User: A phenylalanine in a loop lies amid the binding site on my target, a DUF7662 domain-containing protein from a Dehalococcoidia bacterium.

Target: MEINCLVCGKAIEIPQFIDTDNYDGQINCPACKSLLQVRLFGSKLRRYEVVERGAVAAESNPGQVVGGEIDVESIARYNPLRDYLATYRAAQLNMTFEHIEHIIEAKLETAAYTFKSWWENDRENPQAIAWLEAGWEVEDVDMQRRGVVFKRAKTRQPHS

Starting nanobody: QVQLQESGGGSVQPGGSLTLSCAASGYTESITEMGWFRQAPGKENEGVAAISLETRSKTYADSVKGRFTISRDNAKDTVYLRMNSLKPEDTAIYYCASTDATEETDRRFQYWGQGTQVTVSS

Co-folded model of the target and the binder:
């Protein structure tokens, strides 16, 4: 089982000694050394919070080159959107760009208003990490009306 | 004010490569985003790629994804567009554009270069 670090965005493989059916405890990110509170129940992530931010060490990044580094604060910028989506229970949610800005208490980047692909479900982008980790995907975006449709990601494959 | 200067345009064969450069000058400390746009004859101006200088988030038009790479020189206020596997459809005038933190009102790129011609012909 893997989860993305809330601080640096790197994948954390849940150690095999952790019971993913019922676990409530803390895990360190091996990349940035941040301490994360994790609640697992029924092999699902039920609560996920930053306890303590670690130092990010550039020289200790042994992973593959991914065409650039995701800034830790860039991921944290969208945490309010992640948290909002994580508590929403409908199968679909329509939001305006301005509503998202109110939730994150910041302006979206100009690229969000200019490039439809800013809204793609690409884990290399910090905004996409936020909704994907909350269990949502962008289904559609209307650049003229400035609206985005989120759809809840499917919990199982191969069924739909 | 911010001033943008493109360079690196030219003519290449299909499948060829070019790298465009955009150097920013003036009040460059306030720049938050930079991007590339293009306009082909008879077509609307379209966004090609953008990079956030604050988050390093990169965005690409669908038509160039996987072929073009936007990058930034951290030591200078310069962005690059590396264009690989060029097609005749990529023929256009390419413009560099920027946005800064002090321009709040219309959520558009505010500063533009004069453009550089890219021609891909068989």
């Amino acid at each position: 089982m893997e989860i993305n670090c809330l601080v640096c965005g790197k994948a954390i493989e849940i150690p095999q000694f952790i019971d993913t059916d019922n676990y409530d405890g803390q895990i360190n990110c091996p990349a940035c050394k941040s301490l994360l509170q994790v609640r697992l129940f029924g092999s699902k992530l039920r609560r996920y919070e930053v306890v303590e931010r670690g130092a990010v060490a550039a020289e200790s990044n042994p992973g593959q080159v991914v065409g650039g580094e995701i800034d830790v604060e860039s991921i944290a910028r969208y945490n309010p959107l992640r948290d909002y989506l994580a508590t929403y229970r409908a199968a679909q949610l329509n939001m305006t760009f301005e509503h998202i800005e109110h939730i994150i208490e910041a302006k979206l980047e100009t690229a969000a208003y200019t490039f439809k692909s800013w809204w793609e479900n690409d884990r290399e982008n910090p905004q996409a990490i936020a909704w994907l980790e909350a269990g949502w995907e962008v289904e559609d975006v209307d650049m003229q009306r400035r609206g985005v449709v989120f759809k809840r990601a499917k919990t199982r494959q191969p069924h739909s | 004010q911010v001033q943008l200067q493109e360079s690196g345009g030219g003519s290449v064969q299909p499948g060829g490569s070019l790298t465009l450069s955009c150097a920013a000058s003036g009040y460059t400390e306030s720049i938050t985003e930079m991007g590339w746009f293009r306009q082909a004859p008879g077509k609307e101006n379209e966004g090609v790629a953008a990079i956030s200088l604050e988050t390093r988030s990169k965005t690409y038009a669908d038509s160039v994804k996987g072929r073009f790479t936007i990058s930034r020189d951290n030591a200078k206020d310069t962005v690059y567009l590396r264009m690989n596997s060029l097609k005749p459809e990529d023929t256009a005038i390419y413009y560099c554009a920027s946005t800064d933190a002090t321009e709040e009102t219309d959520r558009r790129f505010q500063y533009w270069g004069q453009g550089t011609q890219v021609t891909v012909s068989s």

Model: That is target Phe115, initially against binder Phe37, Ala50, Thr59 and Phe109, numbering each chain sequentially. All structures and binding changes here are computed, with no measurement to confirm them. Each trial builds on the best design so far, the reference.

User: What does S52R+T59L+F109S do?

Model: Binder Ser52 hydrogen-bonds to target Glu109, while Thr59 and Phe109 flank target Phe115. The trial is predicted to be strongly deleterious. No reliable pose emerges; crowding by arginine or lost aromatic packing could be responsible.

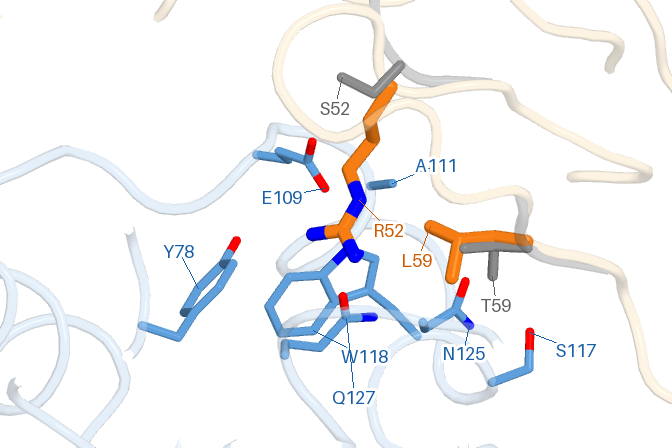
T59L and S52R on the earlier pose near target Glu109 and Trp118, with old side chains gray, new ones orange and target residues blue. Only one of the repeated predictions is pictured each time, with dashes for its possible hydrogen bonds; the text counts only contacts that most of the models share.

User: And T55I+S57V?

Model: In CDR2, Thr55 touches target Ser74 and hydrogen-bonds to Glu109; binder Ser57 bonds to target Asn125. The pair is predicted to boost binding and becomes the reference. Ile55 lies against target Ser74 and Arg77, and Val57 against target Pro126, suggesting that nonpolar packing outweighs the lost hydrogen bonds.

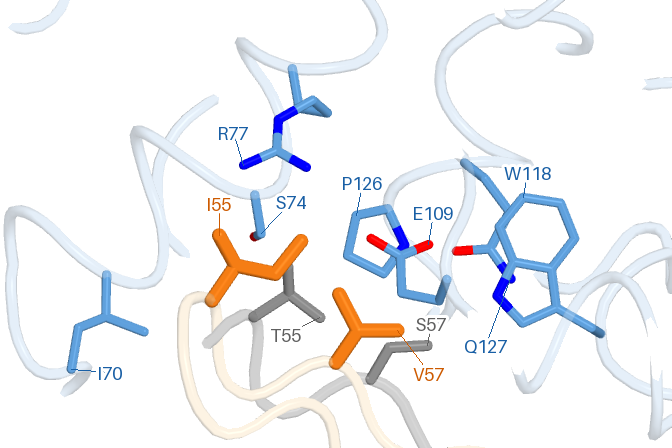
T55I and S57V near target Ser74, Arg77 and Pro126.

User: What about I55V+T105V?

Model: Ile55 rests on target Ser74 and Arg77; Thr105 in CDR3 has no lasting contact. This variant is inferior by the score. Val55 only grazes the target and binder Glu54 loses its salt bridge to target Arg77, so isoleucine's extra reach may matter.

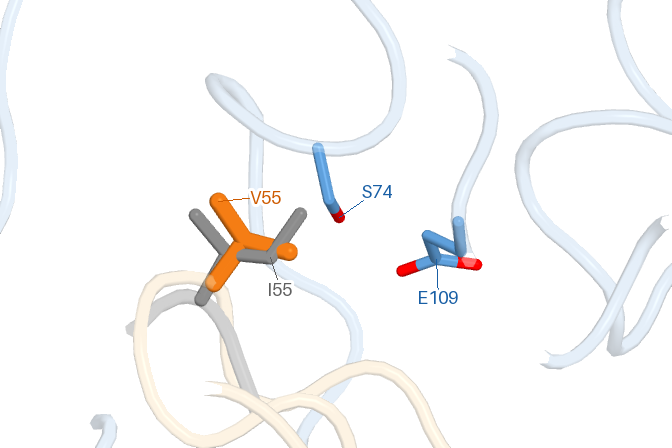
I55V near target Ser74 and Glu109, with the old binder on the new pose.

User: How does E33S+T105P+R107S fare?

Model: Glu33 in CDR1 hydrogen-bonds to the target backbone at Thr110 and Ala111. Binder Arg107 pairs with target Glu101, while Thr105 is free. The combination is predicted to be severely damaging. No dependable pose remains, perhaps because polar anchors vanish or proline constrains CDR3.

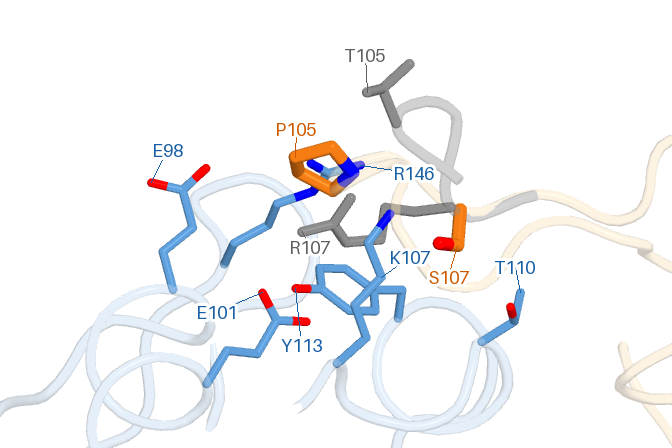
R107S and T105P on the earlier pose near target Glu101 and Tyr113.

User: And I55G+T59H+F109I?

Model: Ile55 meets the target's Ser74 helix, Thr59 its Ala111, Phe115 and Trp118, and Phe109 its Thr110 and Thr114. These mutations are predicted to diminish binding. In a different pose, His59 bonds to target Ser117, but Gly55 loses contact and Ile109 misses target Thr114. Reduced packing is a plausible cause.

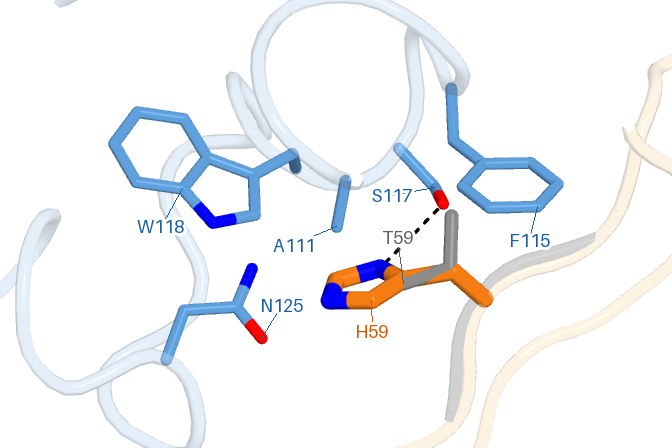
T59H near target Phe115 and Ser117, with the old binder on the new pose.

User: What happens with T99I+E104Q+R108Y?

Model: In CDR3, Thr99 sits against target Thr110, which Arg108 brushes, and Glu104 touches target Lys107. The result is far inferior by the score. Without a trustworthy pose, contacts cannot explain why.

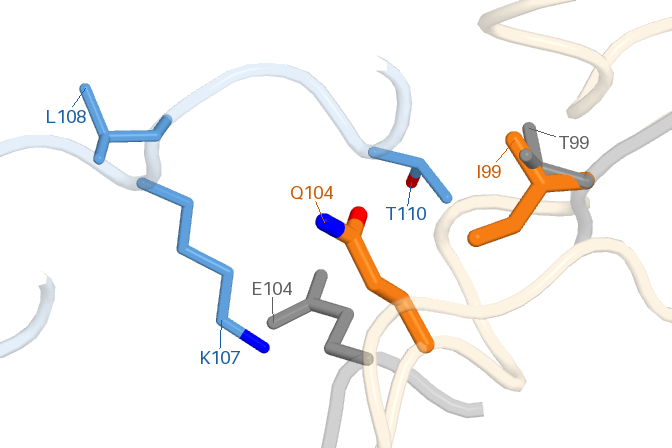
T99I and E104Q on the earlier pose near target Lys107 and Thr110.

User: And D106G+R107M+F109L?

Model: Asp106 skims target Arg146, Arg107 engages target Glu101 and Tyr113, and Phe109 covers target Thr110 and Thr114. Binding is predicted to diminish sharply. The pose is unresolved; a looser loop or the missing aromatic ring might contribute.

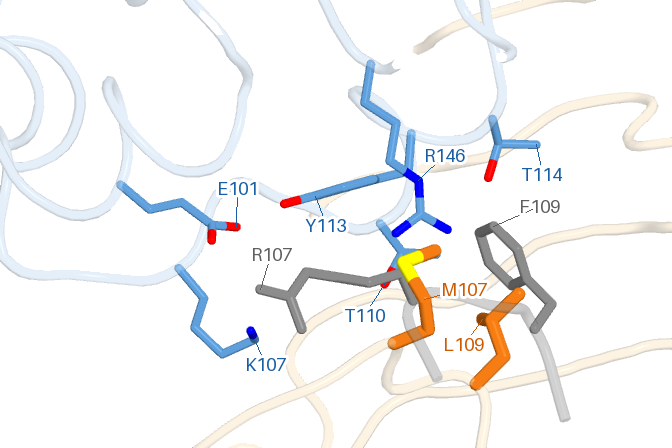
R107M and F109L near target Glu101, Tyr113 and Thr114.

User: What does E104D+D106K do?

Model: Glu104 leans on target Lys107, and Asp106 just reaches target Arg146. The pair is predicted to be neutral, so the reference stays. In a shifted pose, Asp104 lets go while Lys106 meets target Lys107 and bonds through its backbone to target Thr110, possibly an even trade.

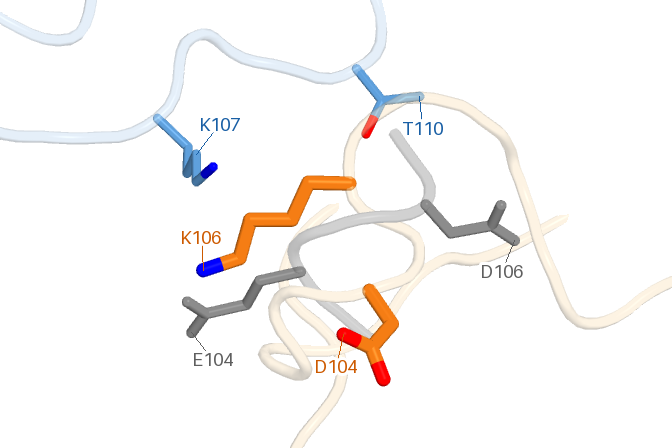
D106K and E104D near target Lys107 and Thr110, with the old binder on the new pose.

User: How about T99V+T105E+R107H?

Model: Thr99 touches target Thr110, and Thr105 is free. Arg107 forms a salt bridge with target Glu101 but lies near the target's positive Lys107 and Arg146. This trial is predicted to be advantageous and becomes the reference. The pose shifts: Val99 keeps target Thr110, Glu105 grazes target Lys107, and His107 rests against target Tyr113 and Arg146. Reduced repulsion may repay the lost bridge, though no mutation is isolated.

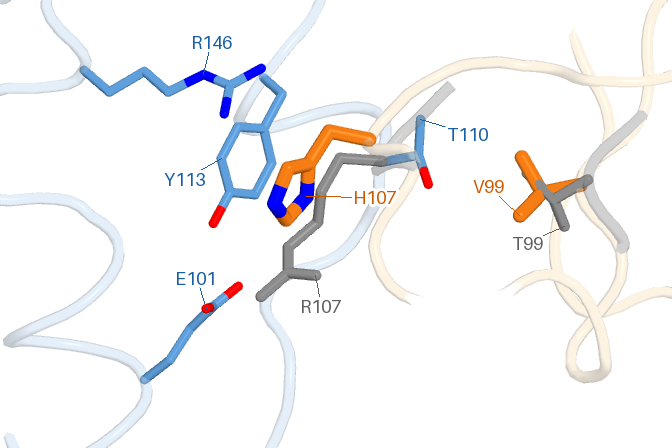
R107H and T99V near target Thr110, Tyr113 and Arg146, with the old binder on the new pose.

User: And V57I+T59N?

Model: Val57 contacts target Pro126, and Thr59 target Phe115 and Trp118. The change is predicted to be deleterious. Those contacts survive a pose shift, and Asn59 adds hydrogen bonds to target Ser117 and the Trp118 backbone, so contacts alone leave the loss unexplained.

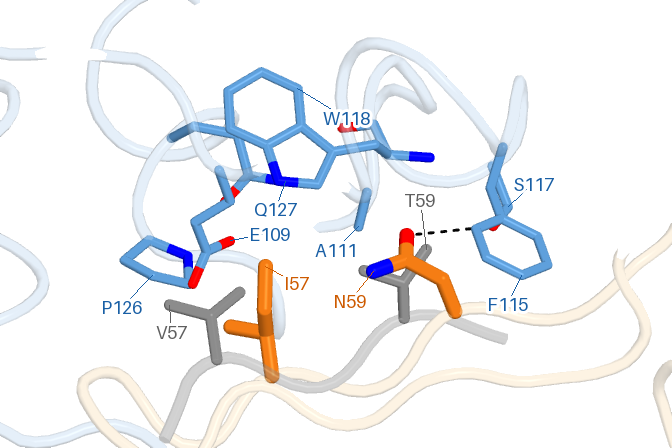
T59N and V57I near target Ser117, Trp118 and Pro126.

User: What about I55V+T59Y?

Model: Ile55 lies on target Ser74 and Arg77, and Thr59 on target Phe115 and Trp118. The pair is predicted to be tolerated, leaving the reference unchanged. As the pose shifts, Tyr59 packs broadly and hydrogen-bonds to target Trp118 and Gln127, perhaps offsetting Val55's weaker contact.

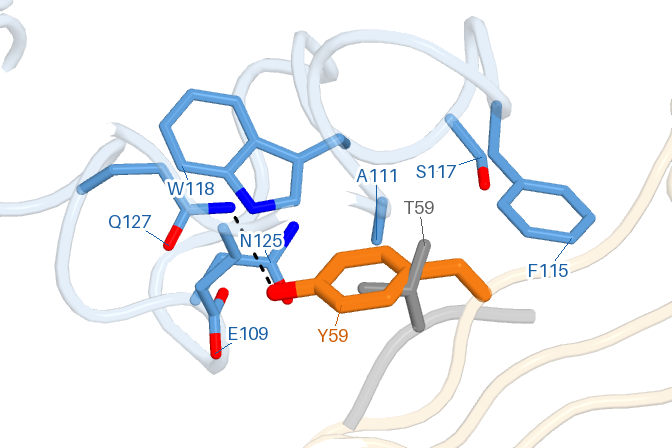
T59Y near target Phe115, Trp118 and Gln127.

User: And K58Y+T59S?

Model: Lys58 brushes target Asn125, while Thr59 touches both target Phe115 and Trp118. By the score, the variant is inferior. With the pose shifted, Tyr58 merely skims target Ser117 and Ser59 loses target Trp118, suggesting that threonine's methyl group is useful.

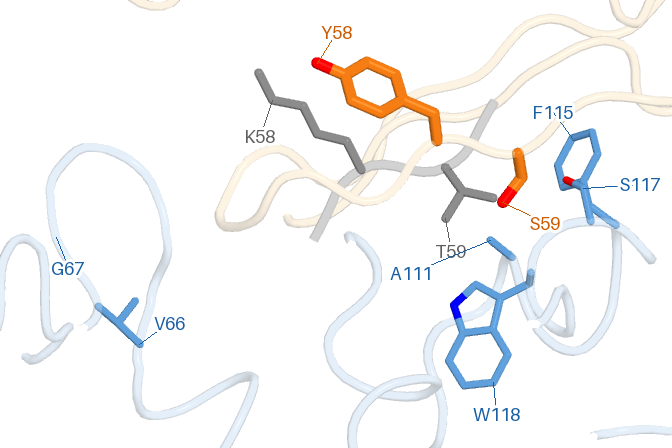
T59S and K58Y near target Phe115, Ser117 and Trp118.

User: How does R56G+A101E fare?

Model: Binder Arg56 hydrogen-bonds to the backbone of target Tyr48; binder Ala101 has no stable partner. The pair is predicted to be beneficial and becomes the reference. Gly56 grazes target Ile70, while binder Glu101 and Glu29 gain salt bridges to target Arg46 and Arg39, respectively. A more negative binder probably suits these arginine-rich strands, and either mutation could contribute.

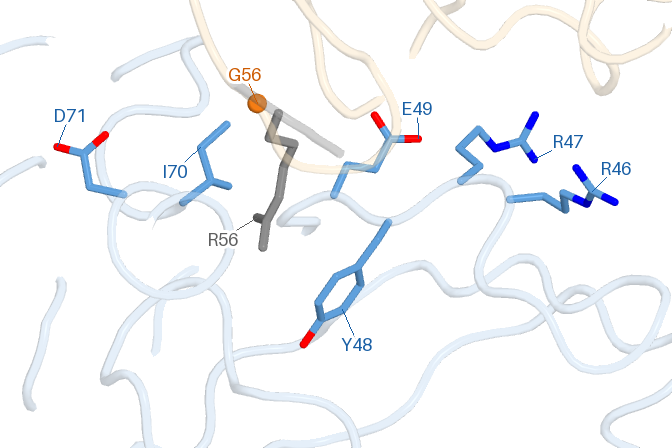
R56G near target Arg46, Arg47, Tyr48 and Ile70.

User: And E33F+G56E?

Model: Glu33 holds the target backbone at Thr110 and Ala111, and Gly56 lightly touches target Ile70. This trial is predicted to be highly damaging. No credible pose appears, possibly because phenylalanine cannot accept those hydrogen bonds, although Glu56 may also interfere.

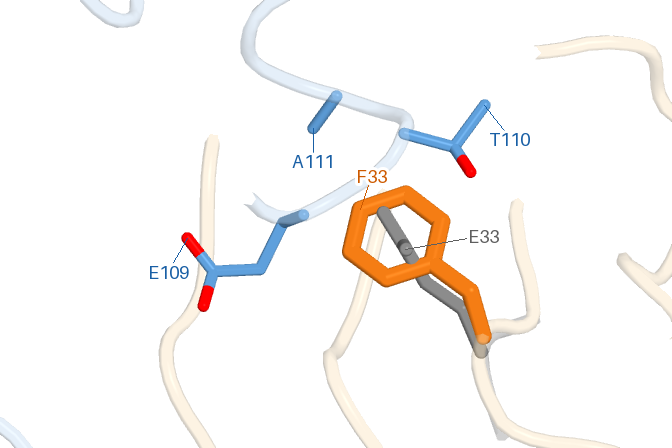
E33F on the earlier pose near target Glu109, Thr110 and Ala111.

User: What does S52T+E101D do?

Model: Binder Ser52 just reaches target Glu109, and binder Glu101 pairs with target Arg46. The mutations are predicted to diminish binding greatly. Thr52 presses against target Glu109, the pose shifts, and the bridges to target Arg46 and Arg39 disappear. Aspartate may be too short, or threonine may displace the binder.

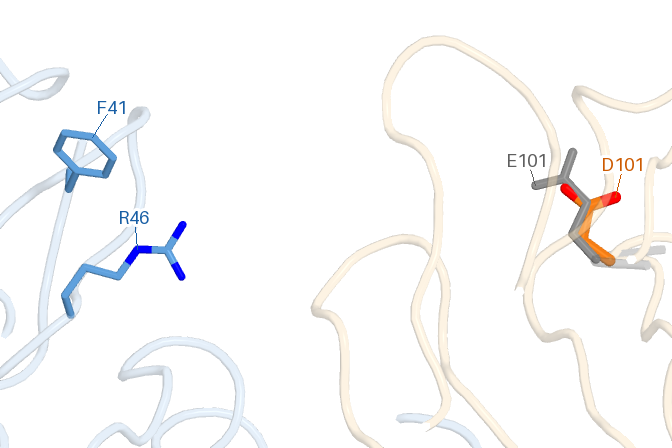
E101D near target Phe41 and Arg46.

User: Which design leads overall?

Model: The one carrying T55I+R56G+S57V+T99V+A101E+T105E+R107H. It is far superior to the start by the score, with a moderately confident predicted interface.

Its sequence: QVQLQESGGGSVQPGGSLTLSCAASGYTESITEMGWFRQAPGKENEGVAAISLEIGVKTYADSVKGRFTISRDNAKDTVYLRMNSLKPEDTAIYYCASVDETEEEDHRFQYWGQGTQVTVSS

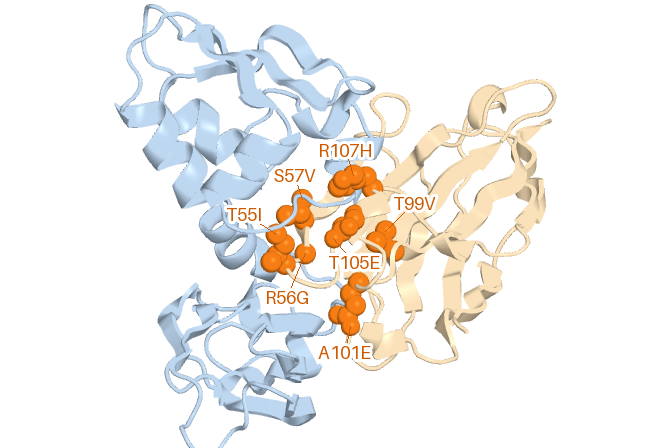
The final complex, with the target pale blue, the binder pale orange and changed side chains as orange spheres.

User: What does this target want from a binder?

Model: The predictions favor a grip on the target stretch from Glu109 to Trp118: binder Glu33 accepting backbone hydrogen bonds, Val99 and aromatic Phe109 against target Thr110, and threonine, or possibly tyrosine, at 59 against target Phe115 and Trp118. Around that, they favor nonpolar Ile55 and Val57 on the target's Ser74 helix, histidine at 107 beside target Tyr113 and Arg146, and glutamates at 29 and 101 reaching target Arg39 and Arg46, accompanied by Gly56.

They disfavor replacing binder Glu33 or Phe109, enlarging Ser52, shortening Ile55 or Glu101, and putting serine, asparagine, histidine or leucine at 59. Since every trial combines mutations, each single-position preference remains an inference.